User: The target is small ribosomal subunit protein bS16 from Riesia, possibly just one domain of it: MVIVKLARFGKKKNPFYKIVVTDRKYVRNGCFIEKIGFFDPIFSSKKKNFLQIKMDRLQYWKDQGAIFSEKVKWIVKTMRKSDFSKT

The starting binder is an antibody Fv, numbered sequentially along each chain: VH: DVQLVESGGGLVQPGGSRKLSCAASGFTINEYLIHWVRQAPEMGLEWVAYILPPFDLIYYGDTVKGRFTISRDNPKNTLFLQMTSLRSEDTAMYYCARPKNLNLRKLYLMDYWGQGTSVTVSS VL: NIMLTQSPSSLAVSAGERVTMSCKSTQSLYAEAIKKNLLAWYQQKPGQSPKLLIYWASTRASGVPDRFTGSGSGTDFTLTINSVQPEDLAVYYCHQGLDGHTFGGGTKLEIK

Folding the sequences together gives this model.
């Protein structure tokens, strides 16, 4: 079973997430089929981007019947409601 | 209608504990960043904490870190602020507040506010 | 921690006058990722909860009259009320959301 989920990186106070496609049986950090984006929830004057999703890859895996985690569903929903999709 | 209703305030002795509630209606509490903000009598606003669901990212202000804890009950659509080791300087009106929408560029904003619940820490 | 200093602490003006108040930050509030300053202004009328007026330093929130104008960038920000109305009696707070969250001490506006 293929799952699209967040992989957490960074420190406890400064989390950084990669949006990754994985197999349910082998869900571990560093074991993924594809990275399709990232989400950095903490603003900083030095960061240039805090959300990116390869929408064509997201759609491909959706069409393949991949299961999306609740966090990924939230990010996709908020991205569609934000101006980020235009850039 | 989006509405936030705070409750659970009252009189507490120094060193005591109190659990505040923020009941939400018109939206699902698990979808929005929710702030706690307080205002001491005749004083300015002080940011207390927030939670960014669904990530369970919780941040506290320095004056309350280690003493206050945010939790939630999604079925009851309610957010909580558990306060412990209360001091006289914690005497304030406590508000919960949230941004208007799910725009990531605007999550720091507080568009909707409750009417507040009063906590008095007095011996 | 980012600190915000508002000035003056209070002022009194006649209706129709122009009012300017300042908010100064110890650090730049510019967020490169969104190309905006994460500075907001809130109005609190007596006995009421705060109300959002201005966000991103200069953008008026929905329903806020044109007489309210935010300006500035980086560390220095200004709220201007071009023609003060009696209903503008309030305390005005600036707020930053770049690193944690901080409010300024407030500017109390009274109408003579």
């Amino acid at each position: 079973m293929v799952i699209v989920k967040l992989a957490r990186f960074g420190k406890k106070k400064n989390p950084f997430y990669k949006i990754v496609v994985t197999d349910r049986k082998y869900v571990r950090n560093g074991c993924f089929i594809e990275k399709i984006g990232f989400f950095d929830p903490i603003f900083s004057s030095k960061k240039k981007n805090f959300l990116q999703i390869k929408m064509d890859r997201l759609q491909y895996w959706k069409d393949q019947g991949a299961i999306f985690s609740e966090k990924v569903k939230w990010i996709v929903k908020t991205m569609r409601k934000s101006d980020f999709s235009k850039t | 209608d989006v509405q936030l209703v705070e409750s659970g305030g009252g009189l507490v002795q120094p060193g005591g504990s109190r659990k505040l509630s923020c009941a939400a209606s018109g939206f699902t509490i698990n979808e929005y960043l929710i702030h706690w903000v307080r205002q001491a009598p005749e004083m300015g606003l002080e940011w207390v904490a927030y939670i960014l669901p669904p990530f369970d990212l919780i941040y506290y202000g320095d004056t309350v870190k280690g003493r206050f804890t945010i939790s939630r009950d999604n079925p009851k659509n309610t957010l909580f602020l558990q306060m412990t080791s209360l001091r006289s300087e914690d005497t304030a009106m406590y508000y919960c507040a949230r941004p208007k929408n799910l725009n990531l560029r605007k999550l720091y904003l507080m568009d909707y506010w409750g009417q507040g619940t009063s906590v008095t820490v007095s011996s | 921690n980012i600190m915000l200093t508002q000035s003056p602490s209070s002022l009194a003006v006649s209706a129709g006058e122009r009012v300017t108040m300042s908010c100064k930050s110890t650090q730049s509030l510019y967020a490169e990722a969104i190309k905006k300053n994460l500075l907001a202004w809130y109005q609190q009328k007596p006995g009421q909860s705060p109300k959002l007026l201005i966000y991103w330093a200069s953008t008026r929130a929905s329903g806020v009259p044109d007489r309210f104008t935010g300006s500035g960038s980086g560390t220095d920000f200004t709220l201007t009320i071009n023609s003060v109305q009696p209903e503008d009696l309030a305390v005005y707070y600036c707020h930053q959301g770049l690193d944690g969250h901080t409010f300024g001490g407030g500017t109390k506006l009274e109408i003579k």

Where does it sit?

Model: The heavy-chain loops cover the target's helix around K71, W74 and T78 and reach the strand residues L6, Y17 and F39. The light chain meets a target loop at K48 and F50. All structures and binding effects here are computed, and none has been measured.

User: What does light-chain A31Y do in the first trial?

Model: It is predicted to impair binding. A31, in CDR-L1, has no steady target contact, and the tyrosine variant cannot be placed reliably. The ring may crowd the nearby target loop, but that is a guess. The starting design remains the incumbent.

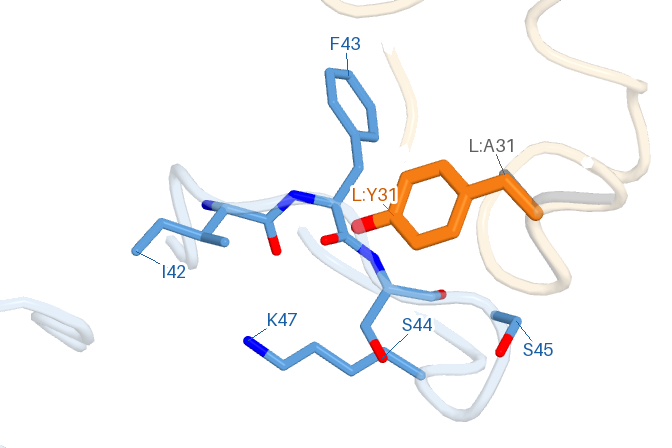
Light-chain A31Y is overlaid on the earlier pose near target F43, S44 and S45, with the old side chain gray, the new one orange and the target blue. Here and below, any dashes link polar atoms that lie close in one sampled model; the text goes by what most predictions agree on, which may be fewer bonds.

User: And heavy-chain E31Y/P54L/N103R?

Model: Predicted affinity rises, making this the incumbent. In CDR-H1, Y31 gives up a salt bridge to target K77, keeps the backbone hydrogen bond to W74, lies against W74 and E70, and hydrogen-bonds to E70. In CDR-H2, L54 extends proline's contact with target W74 to E70 and K71. In CDR-H3, R103 touches target K81 instead of S82. Fuller coverage of the helix plausibly helps, though no single change can take the credit.

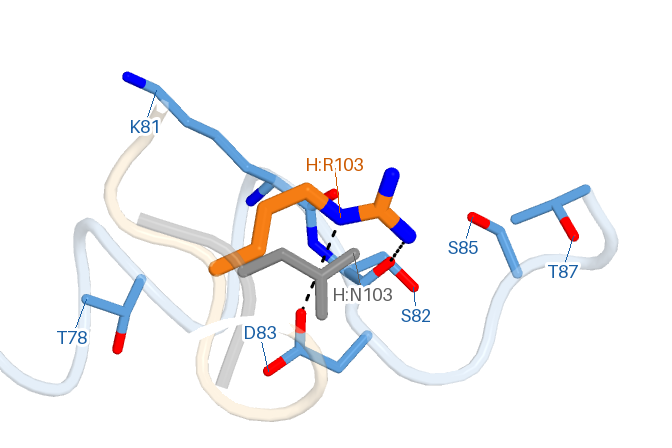
Heavy-chain N103R is shown with target K81, S82 and D83.

User: What about heavy-chain L52F with light-chain A31Y/I34F?

Model: That scores below the incumbent. Heavy-chain F52 meets target W74, as leucine does. Light-chain Y31 only grazes the target loop, while F34 adds target F43 to isoleucine's contact with F50. These contacts don't explain the drop, although A31Y is a suspect given its earlier result alone.

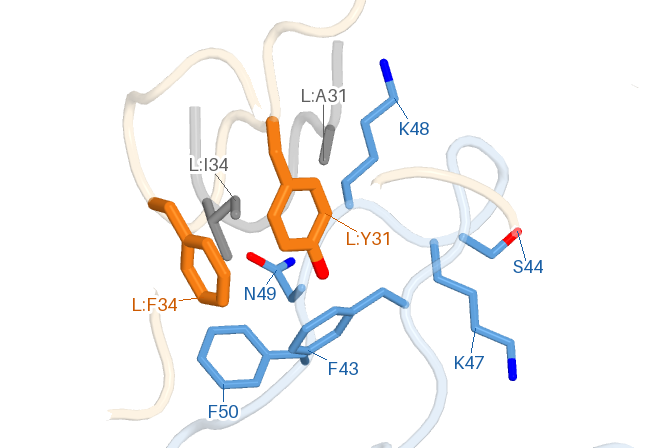
Light-chain A31Y/I34F is shown with target F43, K48, N49 and F50.

User: How does heavy-chain L104V fare?

Model: Predicted affinity is lower. L104, in CDR-H3, nestles among target F39, F50, L51, W74 and T78. Valine keeps F50 and T78 and picks up F43, but loses the others. Shorter and branched nearer the backbone, it probably fits this hydrophobic patch less well.

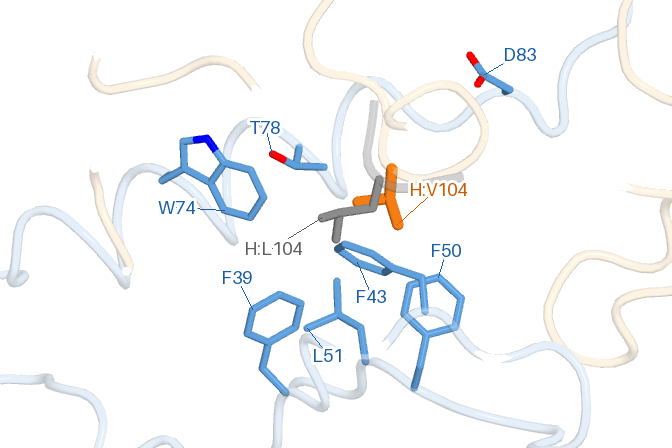
Heavy-chain L104V is shown with target F39, F43, F50, L51, W74 and T78.

User: Suppose light-chain I34F is made alone.

Model: It is predicted to improve binding and is carried forward. The ring touches both F43 and F50 of the target, where isoleucine reaches only F50, so aromatic packing is a likely reason. Heavy-chain L104 trades target F50, W74 and T78 for F43, and light-chain L98 gains a backbone hydrogen bond with target S44. The loss in the third trial therefore seems to come from the accompanying changes or their combination.

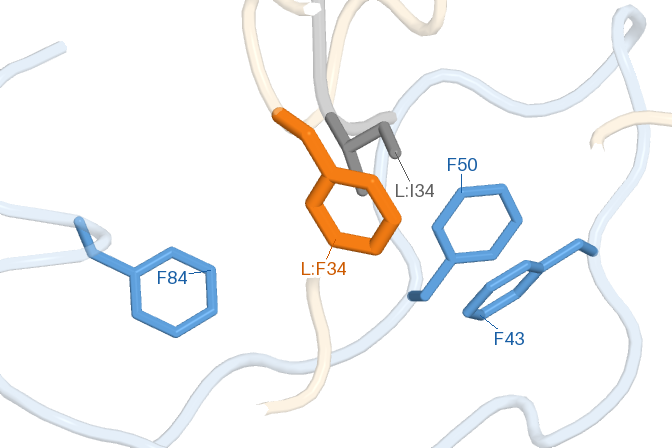
Light-chain I34F is shown with target F43 and F50.

User: What happens with heavy-chain Y31H/F55D and light-chain G97S?

Model: Predicted affinity falls steeply, and no trustworthy pose emerges. In the incumbent, heavy-chain F55 fills a pocket formed by target L6, Y17, F39, K71, W74 and I75, Y31 holds the helix, and light-chain G97 just brushes target F43. Putting a carboxylate in that largely nonpolar pocket is probably costly, but the changes aren't separated.

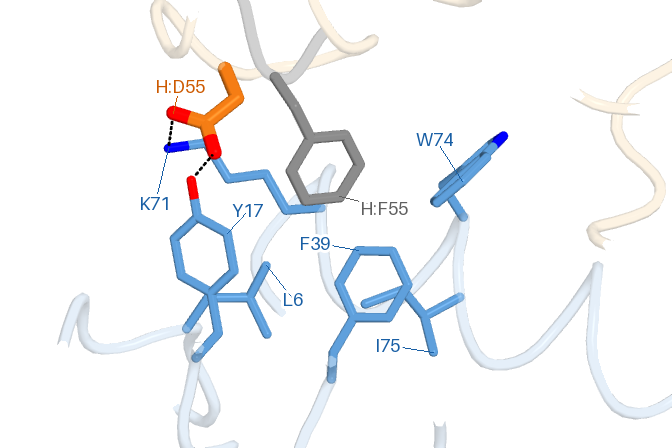
Heavy-chain F55D is shown with target L6, Y17, F39, K71, W74 and I75.

User: And heavy-chain F55L with light-chain G97A?

Model: The pair is predicted to impair binding. Of the target pocket, leucine retains only F39 and K71, while A97 skims F43 much as glycine does. The pose moves, and heavy-chain Y59 leaves target I42. An underfilled pocket is a reasonable inference, though G97A may contribute.

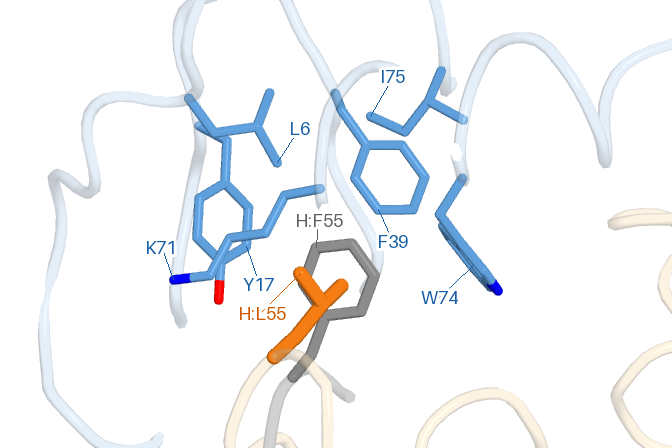
Heavy-chain F55L is shown with target L6, Y17, F39, K71, W74 and I75.

User: What does heavy-chain L52R do?

Model: It scores far below the incumbent. L52 rests against target W74, whereas the arginine variant has no dependable pose. A long, charged side chain may be hard to accommodate against this aromatic surface.

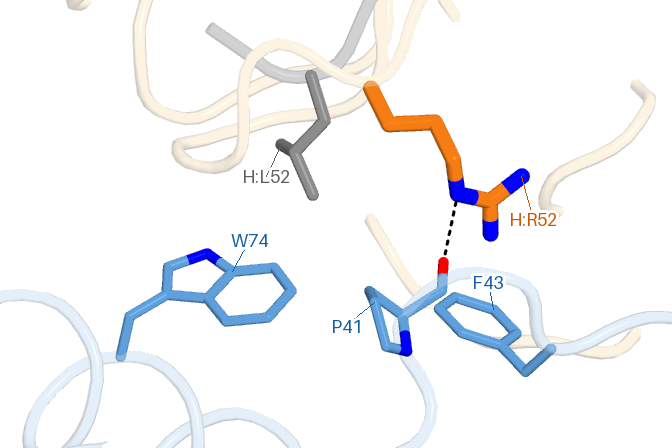
Heavy-chain L52R is shown with target P41, F43 and W74.

User: How about heavy-chain L54G/R103S?

Model: Predicted affinity is much lower. Glycine gives up leucine's packing against target E70, K71 and W74, leaving a faint touch on K71, and heavy-chain Y31 stops packing against E70. R103, which in this incumbent lies near target R80 and forms a salt bridge with D83, gives way to a serine hydrogen-bonded to S82. Either lost helix coverage or the missing salt bridge could be responsible.

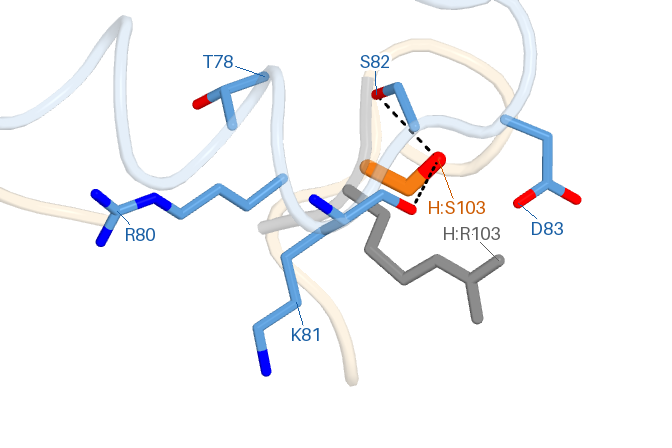
Heavy-chain R103S is shown with target R80, S82 and D83.

User: What comes of heavy-chain L102F with light-chain G97A/L98M?

Model: Together they are predicted to impair binding. Heavy-chain F102 lies against target W74, K77 and T78, where leucine makes only glancing contact. However, light-chain M98 keeps S45 but loses L98's backbone hydrogen bond to target S44, and A97 has no steady contact. Backbone hydrogen bonds to target T78 and K48 also disappear, and these losses may outweigh the added packing.

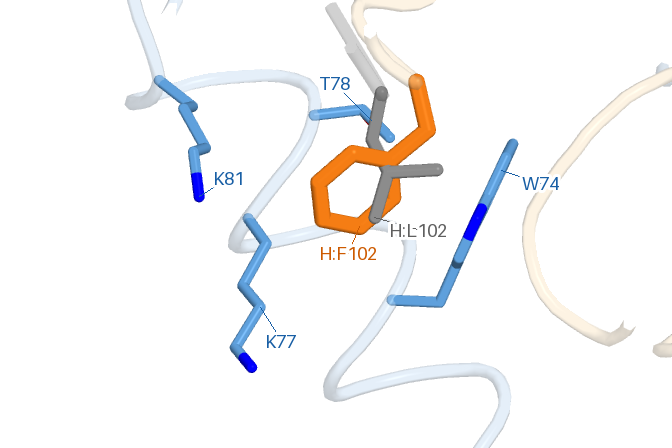
Heavy-chain L102F is shown with target W74, K77 and T78.

User: And heavy-chain Y59R/L102N?

Model: This scores above the incumbent and replaces it. R59, in CDR-H2, keeps tyrosine's contact with target I42 and its hydrogen bond to the K13 backbone, and adds one to N14. N102 settles against target W74, although heavy-chain L107 leaves it, and light-chain Q27 gains a hydrogen bond to target S45. Arginine's long, flexible hydrogen-bond donor may suit this polar edge, but neither change is tested alone.

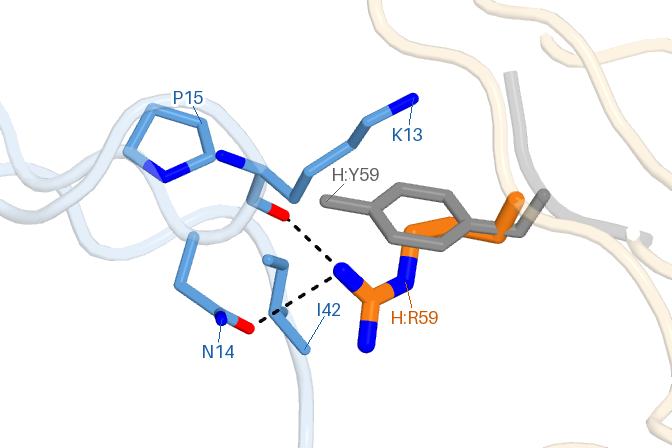
Heavy-chain Y59R is shown with target K13, N14 and I42.

User: What about heavy-chain L57Q/L104F with light-chain L98Y?

Model: Predicted affinity falls. Heavy-chain Q57 keeps target P41 but loses P15. F104 spreads beyond target F43 and L51 to F39, F50, W74, T78 and M79, yet lacks leucine's backbone hydrogen bond with T78. Light-chain Y98 shifts from target S44 and S45 to S45 and K46. The binder repositions, and heavy-chain F55 loses target Y17, so the extra bulk may disturb the fit elsewhere.

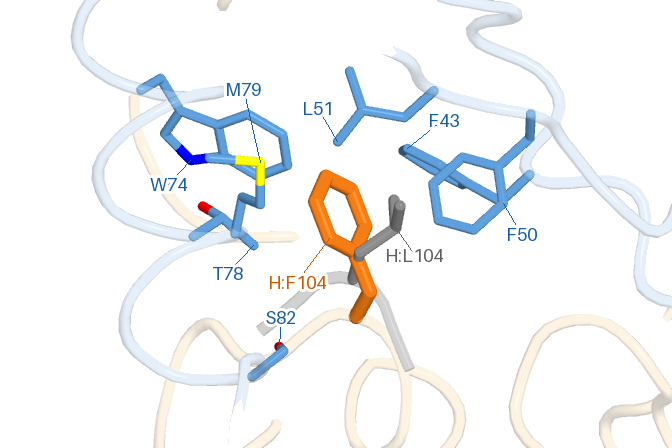
Heavy-chain L104F is shown with target F43, F50, L51, W74, T78 and M79.

User: How does heavy-chain L52M/F55V/L104S compare?

Model: It is predicted to impair binding severely. M52 moves from target W74 to P41, V55 reaches only Y17, F39 and P41, and S104 leaves F43, L51 and T78 for K48, F50 and K86. In the altered pose, heavy-chain Y31 loses its hydrogen bonds to the helix. Changing several hydrophobic anchors together probably unseats the binder.

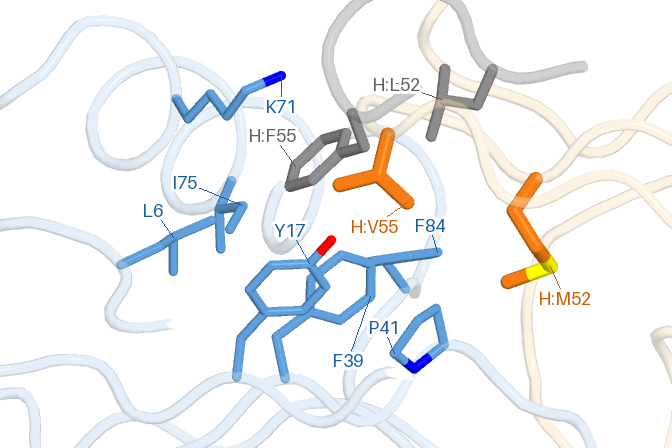
Heavy-chain L52M/F55V is shown with target Y17, F39, P41 and K71.

User: And heavy-chain F55I alone?

Model: Predicted affinity drops sharply. Isoleucine touches target Y17, P41 and K71 but loses L6, F39, W74 and I75, and heavy-chain L104 loses its backbone hydrogen bond with T78. Hydrophobicity alone seems insufficient. The pocket appears to need the broad ring, consistent with the aspartate, leucine and valine variants.

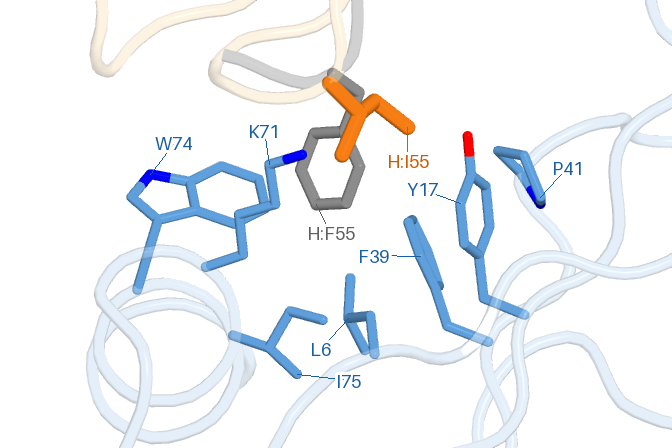
Heavy-chain F55I is shown with target L6, Y17, F39, P41, K71, W74 and I75.

User: What does light-chain D99R do?

Model: It scores far below the incumbent. D99, in CDR-L3, hydrogen-bonds to target S44 and S45, including the S45 backbone. Arginine loses those bonds and brings a positive charge close to target K46, and both effects probably hurt. Heavy-chain contacts with target I42, L51 and W74 are lost too.

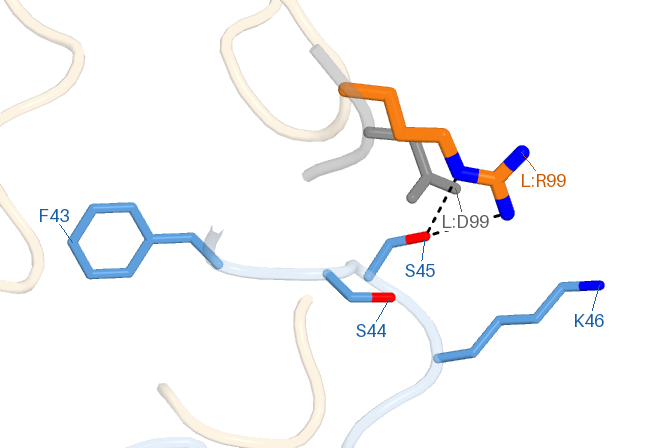
Light-chain D99R is shown with target S44, S45 and K46.

User: Which design is best overall?

Model: The one carrying heavy-chain E31Y/P54L/Y59R/L102N/N103R and light-chain I34F. Its predicted affinity is far higher than the starting design's, and its interface is modelled with confidence: VH: DVQLVESGGGLVQPGGSRKLSCAASGFTINYYLIHWVRQAPEMGLEWVAYILPLFDLIRYGDTVKGRFTISRDNPKNTLFLQMTSLRSEDTAMYYCARPKNNRLRKLYLMDYWGQGTSVTVSS VL: NIMLTQSPSSLAVSAGERVTMSCKSTQSLYAEAFKKNLLAWYQQKPGQSPKLLIYWASTRASGVPDRFTGSGSGTDFTLTINSVQPEDLAVYYCHQGLDGHTFGGGTKLEIK

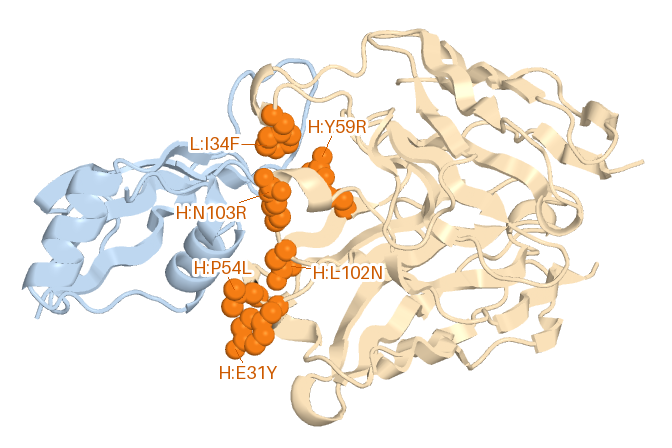
The final complex shows the target in pale blue and the binder in pale orange, with side chains that differ from the start as orange spheres.

User: So what does this target want from a binder?

Model: The predictions favor well-fitted hydrophobic anchors bordered by hydrogen bonds. Heavy-chain F55 supplies a ring for the pocket between the target's strands and helix, and light-chain F34 supplies another against target F43 and F50. Leucine suits heavy-chain 52, beside target W74, and 104, beside F43 and L51. Light-chain D99 provides a short acidic acceptor for the target's S44 and S45.

Heavy-chain Y31 and L54 along the helix, R59 near target N14, and N102 and R103 in CDR-H3 are also favored, but only as parts of combinations. The predictions argue against smaller replacements at heavy-chain 55 or 104, arginine at heavy-chain 52 or light-chain 99, and tyrosine at light-chain 31. They also suggest avoiding added bulk that gains contacts at the cost of existing backbone hydrogen bonds.